# Mutational analysis of a minibinder against a DUF3211 protein

The target was a DUF3211 domain-containing protein from Sulfolobaceae. Its binding site spanned strands and loops bearing aromatic and aliphatic side chains, together with a helical surface rich in lysine and arginine.

Target sequence: MFVQAKVTISSPFEKDIILKLFSDQKFFFANFTPFTIINEESENVFYVYGEFYSLFSAFDVEARVRKYISSYVITYILIVQPGLIQGSYDNLIDRSFKGVSPKGNGKIVISMSQGSIEITIDYEGDKEKAIVNFIVKRMNKQIKNFDKIIQLERIKRHI

Starting binder, 74 residues: MDYTKDLNEEQKEIFDKIAGKVLKEFKEKGLDGKLKNIQKVLTKAIDDYDDEYGKQAPALVVINSYKYLVKKLN

In silico complex, binder last:
């Protein structure tokens, strides 16, 4: 089963600034997703972990992510499966419980145009509605402070 | 039942903060212990924690807080 969601941000910032910040996976994933980067294999390949939950139940999500950038489009491809985070990385995870990751394939596409950012989230596999909804919930929460988040990072980086 | 026995020290502090905020709001507003009210107030307390600390609450804390609050207020 396939699930898609779209999130649109009205942005006062130059699209080159947004491209720079959102293509920095440490910045994007930390601020706009429920994932934490556990390890970076290369500039464009990294591993993420997240606890996904309701009031009633929880599951882990482990993913290997590949980044692609073309023009003003950033694509993060996620392969979600159990066991991607090995023993040497296990002690780096800030987890409250140990679960078993579902299997699936995800994609986050960030398209930047004048004054607008469109983020498309696709997922196919187990728990697809729960995964997409939890990502969108976190993203929408952070977007309420979008201008502040971007302005603070620009100051930190002198850009 | 001790709903914090499987939490580490940091998680116990987070549990006390979130559950305490819910109990305080129930007392201050005189809310009845219906599940809908518990879920609504707890969800807001979790969201407030995330806003204050810039990170999501641990899953085990959220689940155990709900179980505790249902037992306490329902």
């Amino acid at each position: 089963m396939f699930v898609q969601a779209k999130v649109t941000i009205s942005s006062p910032f130059e699209k080159d600034i947004i491209l720079k910040l959102f293509s920095d996976q440490k910045f994007f994933f930390a601020n706009f997703t429920p994932f934490t980067i556990i390890n970076e294999e290369s500039e464009n390949v990294f591993y993420v972990y997240g606890e996904f939950y309701s009031l009633f139940s929880a599951f882990d999500v482990e993913a290997r992510v590949r980044k692609y950038i073309s023009s003003y489009v950033i694509t993060y491809i996620l392969i979600v499966q159990p066991g991607l985070i090995q023993g040497s990385y296990d002690n780096l995870i800030d987890r409250s419980f140990k679960g078993v990751s579902p299997k699936g394939n995800g994609k986050i596409v960030i398209s930047m145009s004048q004054g607008s950012i469109e983020i498309t989230i696709d997922y196919e596999g187990d728990k697809e509605k729960a995964i997409v909804n939890f990502i969108v919930k976190r993203m929408n929460k952070q977007i309420k402070n979008f201008d502040k988040i971007i302005q603070l990072e620009r100051i930190k980086r002198h850009i | 039942m001790d709903y914090t026995k499987d939490l580490n020290e940091e998680q116990k502090e987070i549990f006390d903060k979130i559950a305490g905020k819910v109990l305080k709001e129930f007392k201050e507003k005189g809310l009845d212990g219906k599940l809908k009210n518990i879920q609504k107030v707890l969800t807001k307390a979790i969201d407030d924690y995330d806003d204050e600390y810039g990170k999501q609450a641990p899953a085990l804390v959220v689940i155990n807080s709900y179980k505790y609050l249902v037992k306490k207020l329902n």

All structures were computer models, and all effects on binding were predicted from them rather than measured. Each trial mutated the current lead, the best binder so far, which was initially the starting design.

## Trial 1

Binder glutamine 56 was changed to leucine and isoleucine 63 to valine. Gln56, in a loop, had hydrogen-bonded to the target's Glu51 backbone and touched its Phe134; Ile63, in helix 3, had rested against target Ser57 and Ala58. The predicted result was a large loss of binding. No reliable complex emerged, and the two effects could not be separated.

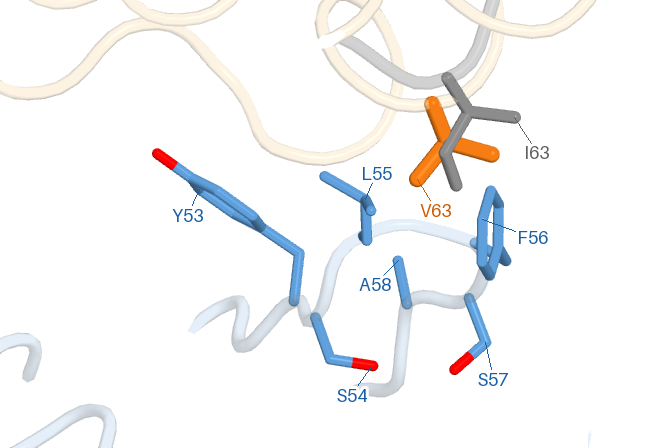
Isoleucine 63 to valine near target Ser57 and Ala58, with the old side chain gray, the new orange and target residues blue. In every panel, a dashed line is a polar contact in that particular model; the text goes by what most predictions agree on, which may be fewer bonds.

## Trial 2

This trial changed glutamate 10 to leucine, glutamine 56 to leucine and alanine 57 to methionine. Glu10 had lacked a stable target partner, Gln56 had contacted target Glu51 and Phe134, and the Ala57 backbone had hydrogen-bonded to target Tyr53. Relative to the current lead, the modelled association was much weaker. The binder's placement became uncertain, obscuring the cause.

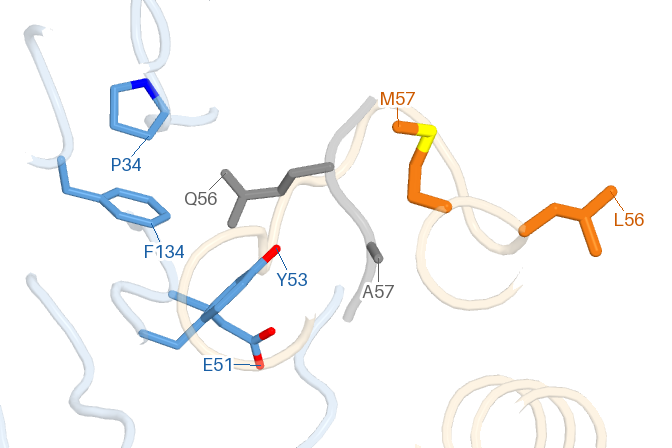
Glutamine 56 to leucine and alanine 57 to methionine, superimposed on the earlier complex near target Tyr53 and Phe134.

## Trial 3

Glutamine 39 was mutated to lysine, glutamine 56 to serine and isoleucine 63 to arginine. On the target, Gln39 of helix 2 had touched Leu55; the other glutamine, Glu51 and Phe134; and the isoleucine, Ser57 and Ala58. Predicted affinity fell sharply, with no dependable binding geometry. Placing charges against nonpolar surface may have contributed.

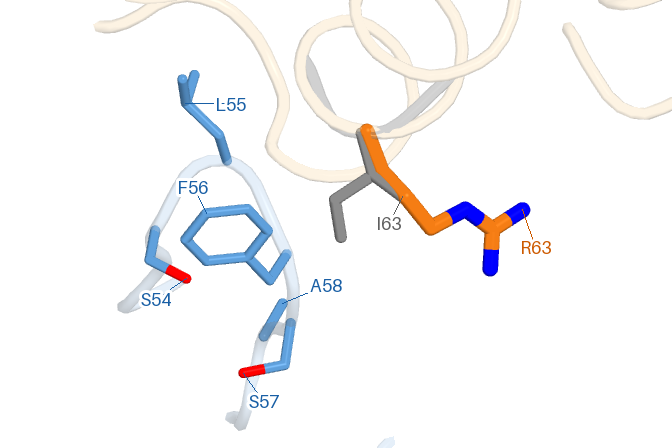
Isoleucine 63 to arginine, overlaid on the earlier complex beside target Ser57 and Ala58.

## Trial 4

Glutamine 11 was changed to lysine and aspartate 32 to serine. Gln11, in helix 1, had grazed target Arg95 and Ser96, while loop residue Asp32 had made no lasting contact. Engagement was predicted to be greatly enhanced, and this variant became the current lead. Neither new residue held a steady target contact, and binder Ala59 lost its backbone hydrogen bond to target Ser96, so the contacts did not explain the gain.

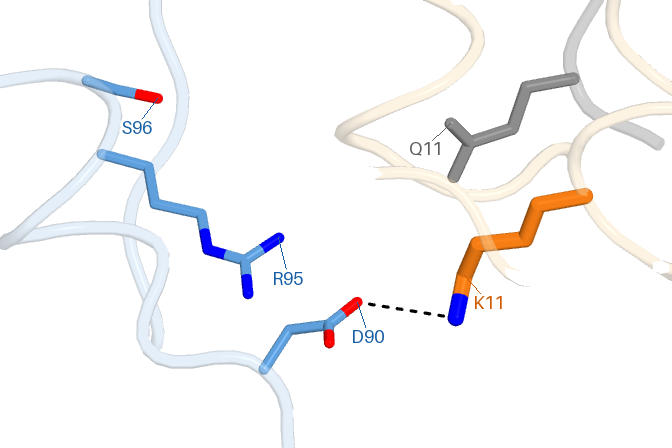
Glutamine 11 to lysine near target Asp90, Arg95 and Ser96.

## Trial 5

The mutations were aspartate 50 to glutamate, alanine 59 to isoleucine and valine 62 to leucine. Asp50 had formed a salt bridge with target Arg138 and touched target Lys141. In helix 3, Ala59 had lain against target Glu51 and Tyr53, and Val62 against target Tyr53 and Leu55. According to the model, affinity probably dropped steeply. The binder could not be placed reliably, perhaps because the larger side chains crowded a close fit.

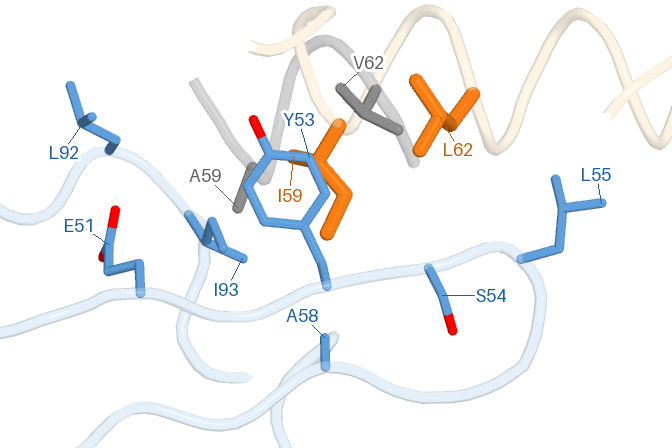
Alanine 59 to isoleucine and valine 62 to leucine near target Glu51, Tyr53 and Leu55.

## Trial 6

Valine 62 was mutated to glutamate and tyrosine 66 to phenylalanine. Both had contacted target Leu55, with the valine also reaching target Tyr53 and the tyrosine target Phe56. The computed result was a severe loss of binding, without a well-defined complex. Burying a carboxylate was a plausible cause, although removal of the tyrosine hydroxyl could also have mattered.

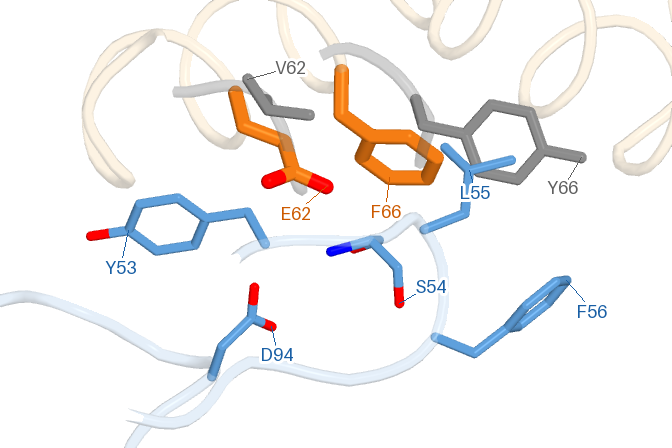
Valine 62 to glutamate and tyrosine 66 to phenylalanine beside target Tyr53, Leu55 and Phe56.

## Trial 7

This trial changed lysine 11 to leucine, leucine 42 to histidine and isoleucine 63 to phenylalanine. Lys11 had lacked a regular partner, Leu42 had touched target Leu55, and Ile63 had lain along target Phe56, Ser57 and Ala58. Against the current lead, the predicted association weakened greatly. No trustworthy arrangement emerged; the rings may have fitted poorly where aliphatic side chains had sat.

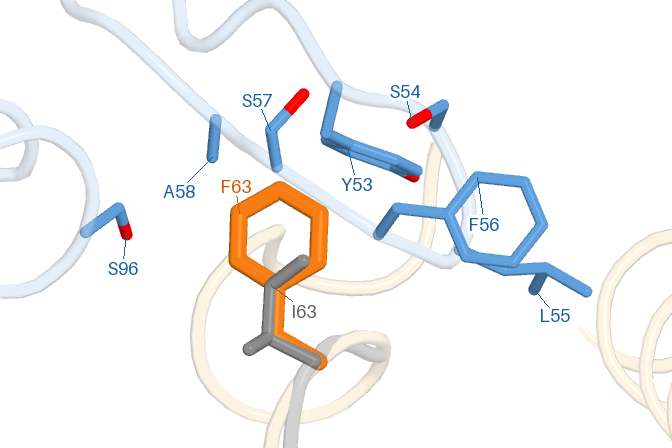
Isoleucine 63 to phenylalanine, superimposed on the earlier complex near target Phe56, Ser57 and Ala58.

## Trial 8

Glutamine 39 was changed to valine and alanine 59 to threonine. Gln39 had leaned on target Leu55 and Phe56; Ala59 had touched target Tyr53 and Glu51, hydrogen-bonding to the latter through its backbone. Expected affinity was far lower, and the binding mode was unresolved. Either β-branched residue could have strained its helix or the local packing.

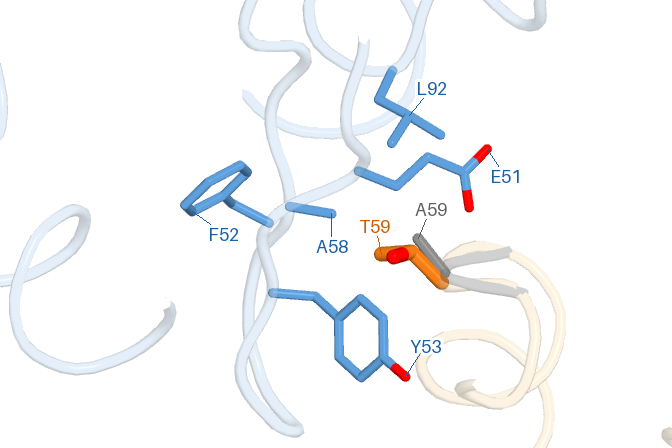
Alanine 59 to threonine, overlaid on the earlier complex near target Glu51 and Tyr53.

## Trial 9

Glutamine 39 was mutated to asparagine and tyrosine 66 to arginine. Both had rested on target Leu55 and Phe56. Engagement was predicted to be badly impaired. Arg66 still reached both residues, whereas Asn39 reached only the leucine. The shorter amide and the missing aromatic ring may have covered this hydrophobic loop less effectively.

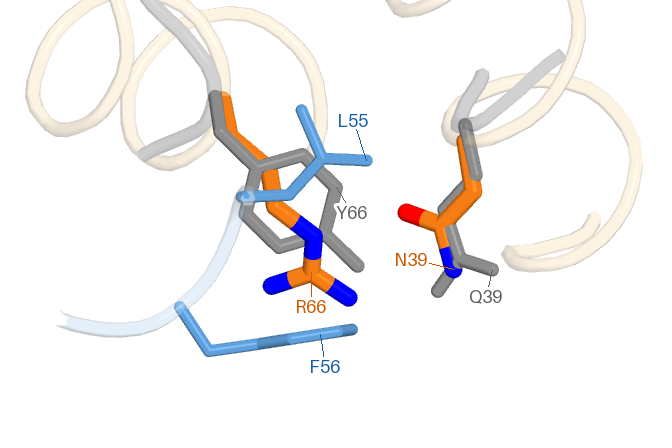
Tyrosine 66 to arginine and glutamine 39 to asparagine beside target Leu55 and Phe56.

## Trial 10

The mutations were lysine 11 to alanine and alanine 57 to phenylalanine. Lys11 had made no persistent contact, and the Ala57 backbone had bonded to target Tyr53. In the model, the pair probably lowered affinity substantially. The binder found no reliable position, possibly because its loop accommodated the bulky ring poorly.

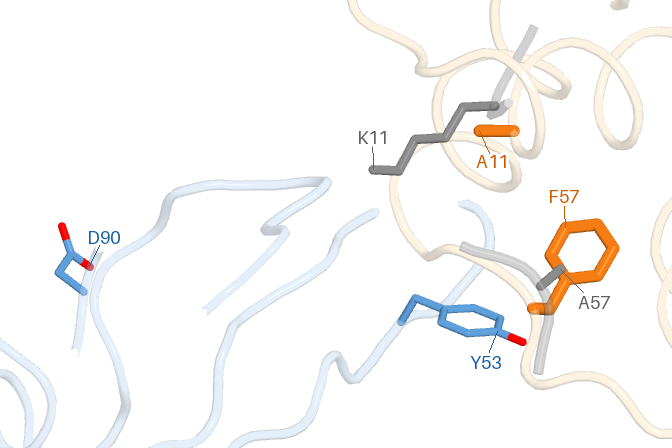
Alanine 57 to phenylalanine and lysine 11 to alanine, with target Tyr53 and Asp90.

## Trial 11

Aspartate 47 was changed to lysine and glycine 54 to threonine. Asp47 had formed a salt bridge with target Lys141, and Gly54 a backbone hydrogen bond with target Arg138. A large loss of binding was predicted, and the complex was poorly defined. Charge reversal beside the target's basic helix may have caused repulsion, while threonine could have restricted the binder's loop.

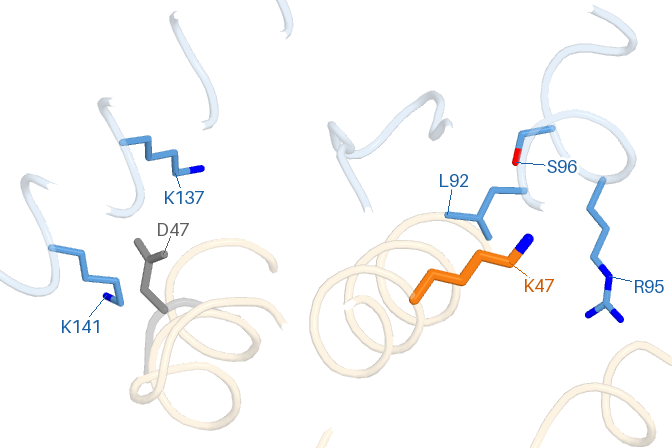
Aspartate 47 to lysine, superimposed on the earlier complex near target Lys137 and Lys141.

## Trial 12

This trial changed glutamine 56 to leucine, alanine 59 to tryptophan and isoleucine 63 to arginine. Their target partners had been, respectively, Glu51 and Phe134; Glu51 and Tyr53; and Phe56 through Ala58. Relative to the current lead, the modelled association weakened.

Leu56 settled against target Pro34, Phe134 and Arg138, and Trp59 spread across target Tyr53, Leu55, Ser57, Ala58 and Phe97. However, Arg63 found no stable partner, and binder Val62 and Tyr66 lost target Leu55. The tryptophan may have gained its contacts by displacing the rest of helix 3.

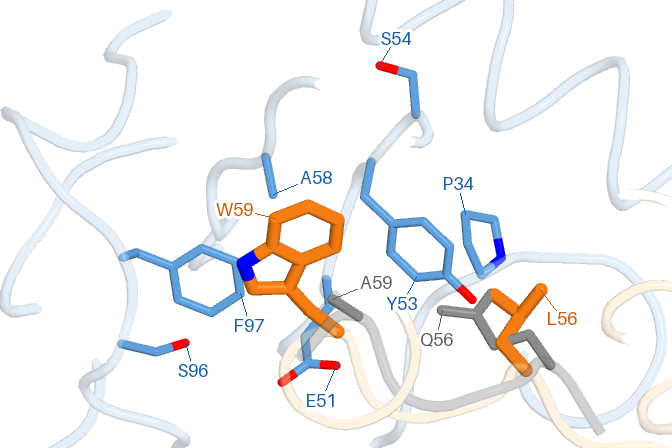
Alanine 59 to tryptophan and glutamine 56 to leucine near target Pro34, Tyr53 and Phe97.

## Trial 13

Glutamine 39 was mutated to leucine, lysine 55 to tryptophan and leucine 60 to histidine. Gln39 had contacted target Leu55 and Phe56, binder Lys55 had only brushed target Arg138, and Leu60 had lacked a consistent contact. Computed affinity declined sharply. Without a credible complex, the reason remained unclear.

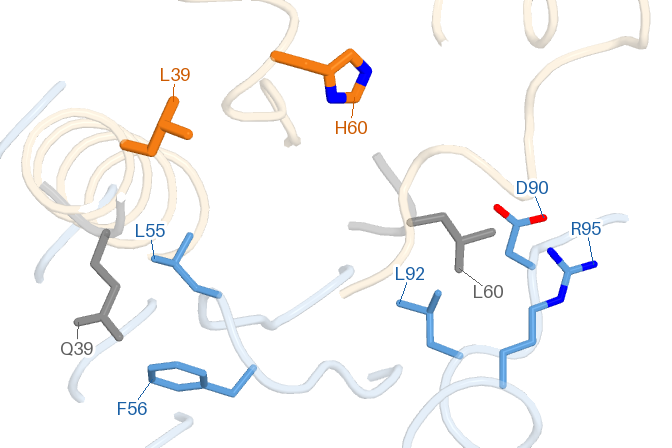
Leucine 60 to histidine and glutamine 39 to leucine, overlaid on the earlier complex with target Leu55, Phe56 and Leu92.

## Trial 14

Alanine 59 was changed to phenylalanine and isoleucine 63 to methionine. Ala59 had adjoined target Glu51 and Tyr53, and Ile63 target Phe56 through Ala58. Engagement was expected to be severely impaired.

Phe59 reached target Tyr53, Ala58 and Phe97, and binder Asp50 gained a salt bridge to target Lys141. Yet Met63 made no lasting contact, binder Leu42 and Val62 lost target Leu55, and binder Gln56 lost target Phe134. As in trial 12, bulk at position 59 may have pried neighbouring contacts apart.

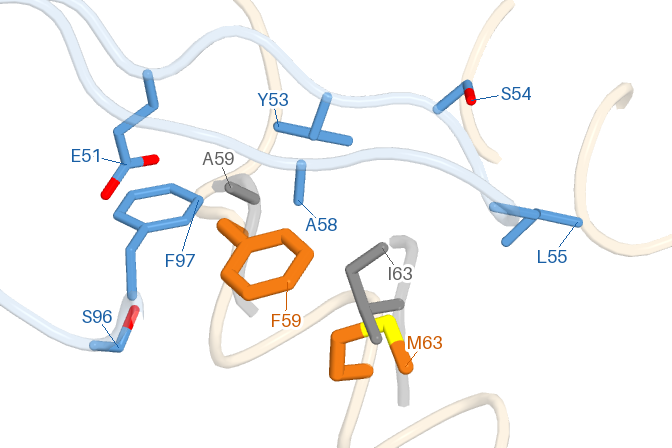
Alanine 59 to phenylalanine and isoleucine 63 to methionine near target Tyr53, Ala58 and Phe97.

## Trial 15

The mutations were glutamine 39 to lysine and glycine 54 to proline. Gln39 had touched target Leu55 and Phe56, and the Gly54 backbone had bonded to target Arg138. The model indicated that affinity was probably much lower. Those contacts persisted, while binder Asp50 lost its salt bridge to target Arg138 and binder Asp47 gained one to target Lys137. This exchange did not readily explain so large a decline.

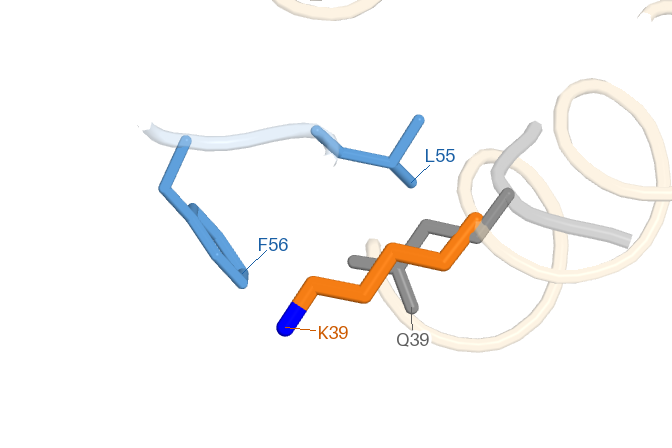
Glutamine 39 to lysine beside target Leu55 and Phe56.

## Trial 16

Glutamine 39 was mutated to histidine, aspartate 47 to asparagine and leucine 60 to methionine. Gln39 had lain against target Leu55 and Phe56, Asp47 had paired with target Lys141, and Leu60 had lacked a steady partner. The predicted result was a major loss of binding, with no dependable placement. Neutralising Asp47 would have removed its salt bridge, which may have contributed.

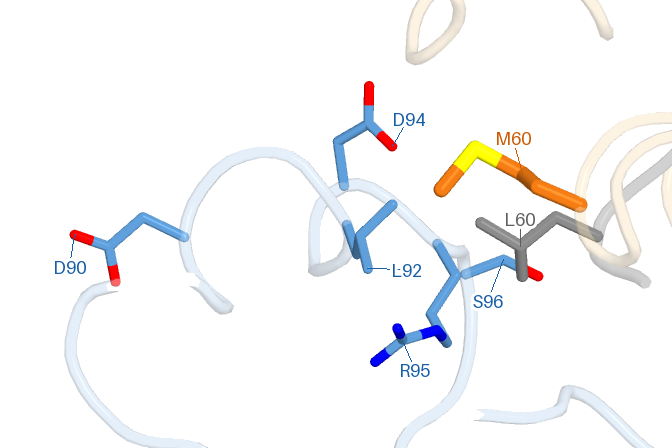
Leucine 60 to methionine near target Leu92, Arg95 and Ser96.

## Trial 17

This trial changed leucine 35 to lysine, aspartate 50 to glutamate and glutamine 56 to leucine. Leu35 had made no regular contact, Asp50 had engaged target Arg138 and Lys141, and Gln56 target Glu51 and Phe134. The predicted association strengthened, and the variant replaced the current lead.

Lys35 remained without a partner. Glu50 traded the salt bridge with target Arg138 for a hydrogen bond to target Tyr53, still touching target Lys141. Leu56 gave up the glutamine's hydrogen bond and nestled against target Pro34, Phe134 and Arg138, while binder Leu60 met target Ser96. Leucine plausibly suited that largely nonpolar patch, and glutamate offered longer reach, but no mutation was isolated. Both substitutions had appeared in unfavourable combinations earlier, suggesting that the surrounding sequence mattered.

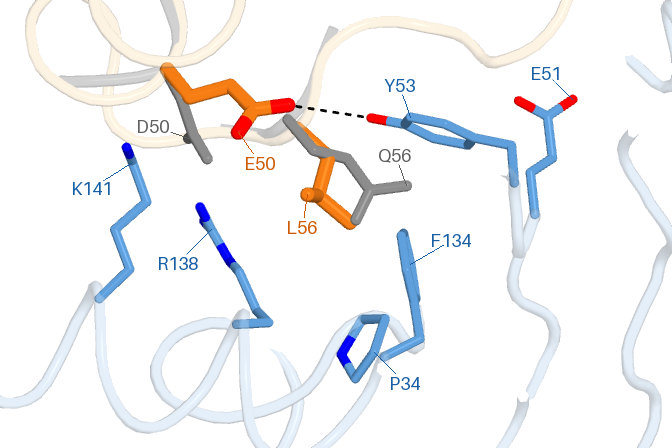
Glutamine 56 to leucine and aspartate 50 to glutamate near target Pro34, Tyr53, Phe134 and Arg138.

## Trial 18

Lysine 5 was changed to glutamate and alanine 57 to methionine. Lys5 had made no sustained contact, while the Ala57 backbone had hydrogen-bonded to target Tyr53. Computed affinity decreased. Met57 kept that bond and Glu5 gained no partner, so the contacts left the loss unexplained.

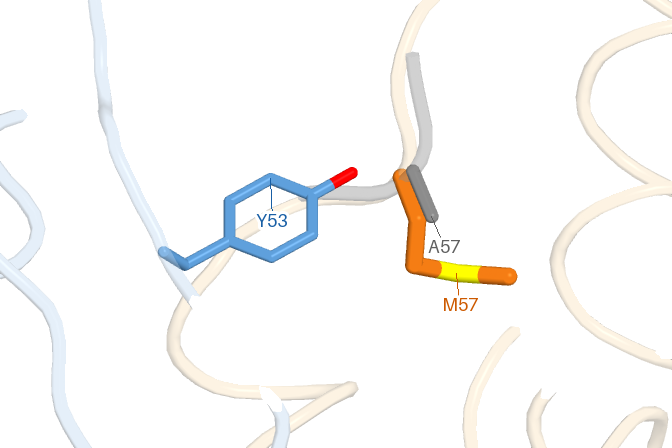
Alanine 57 to methionine beside target Tyr53.

## Trial 19

Glutamine 39 was mutated to asparagine and alanine 57 to phenylalanine. Gln39 had contacted target Leu55 and Phe56, and Ala57 had bonded to target Tyr53. Modelled engagement was greatly impaired. Asn39 lost target Phe56, Phe57 merely skimmed target Tyr53 without the hydrogen bond, and binder Leu60 left target Ser96. Shorter reach at position 39 and a disturbed loop were both plausible causes.

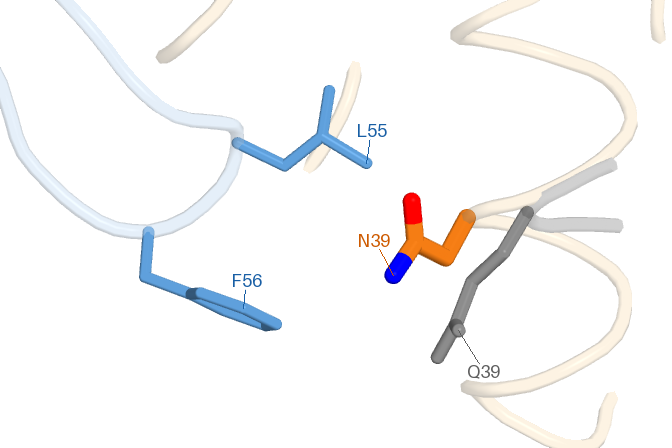
Glutamine 39 to asparagine beside target Leu55 and Phe56.

## The best design and the target's preferences

The best design came from trial 17 and was predicted to bind far better than the start. It carried glutamine 11 to lysine, aspartate 32 to serine, leucine 35 to lysine, aspartate 50 to glutamate and glutamine 56 to leucine.

Final sequence: MDYTKDLNEEKKEIFDKIAGKVLKEFKEKGLSGKKKNIQKVLTKAIDDYEDEYGKLAPALVVINSYKYLVKKLN

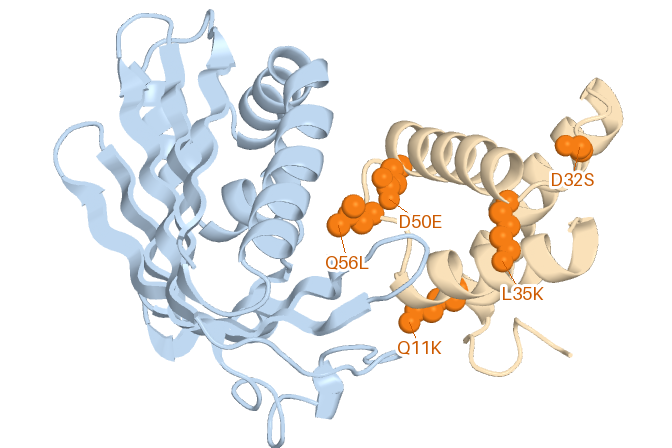
The final complex, with the target pale blue, the binder pale orange and side chains differing from the start as orange spheres.

In this confidently modelled interface, binder Lys11 formed a salt bridge with target Asp94 and a hydrogen bond with target Ser96, neither evident when the lysine was introduced. Binder Asn8 also hydrogen-bonded to target Asp94.

Because mutations always came in groups, preferences at individual positions remained inferences. The predictions favoured covering the target's Tyr53 to Ala58 segment with the binder's aliphatic Leu42, Val62 and Ile63, aromatic Tyr66 and long, neutral Gln39. They favoured acidic side chains at binder positions 47, 50 and 51 around target Lys141 and, alongside Lys35 and Glu50, a leucine at 56 against target Pro34 and Phe134. Small residues were preferred at binder Gly54, Ala57 and Ala59, whose backbones bonded to target Arg138, Tyr53 and Glu51, respectively.

The predictions argued against charges at binder positions 62, 63 and 66, against replacing Gln39 or the acid at 47, and against enlarging positions 57 and 59, even where a larger side chain made new contacts of its own.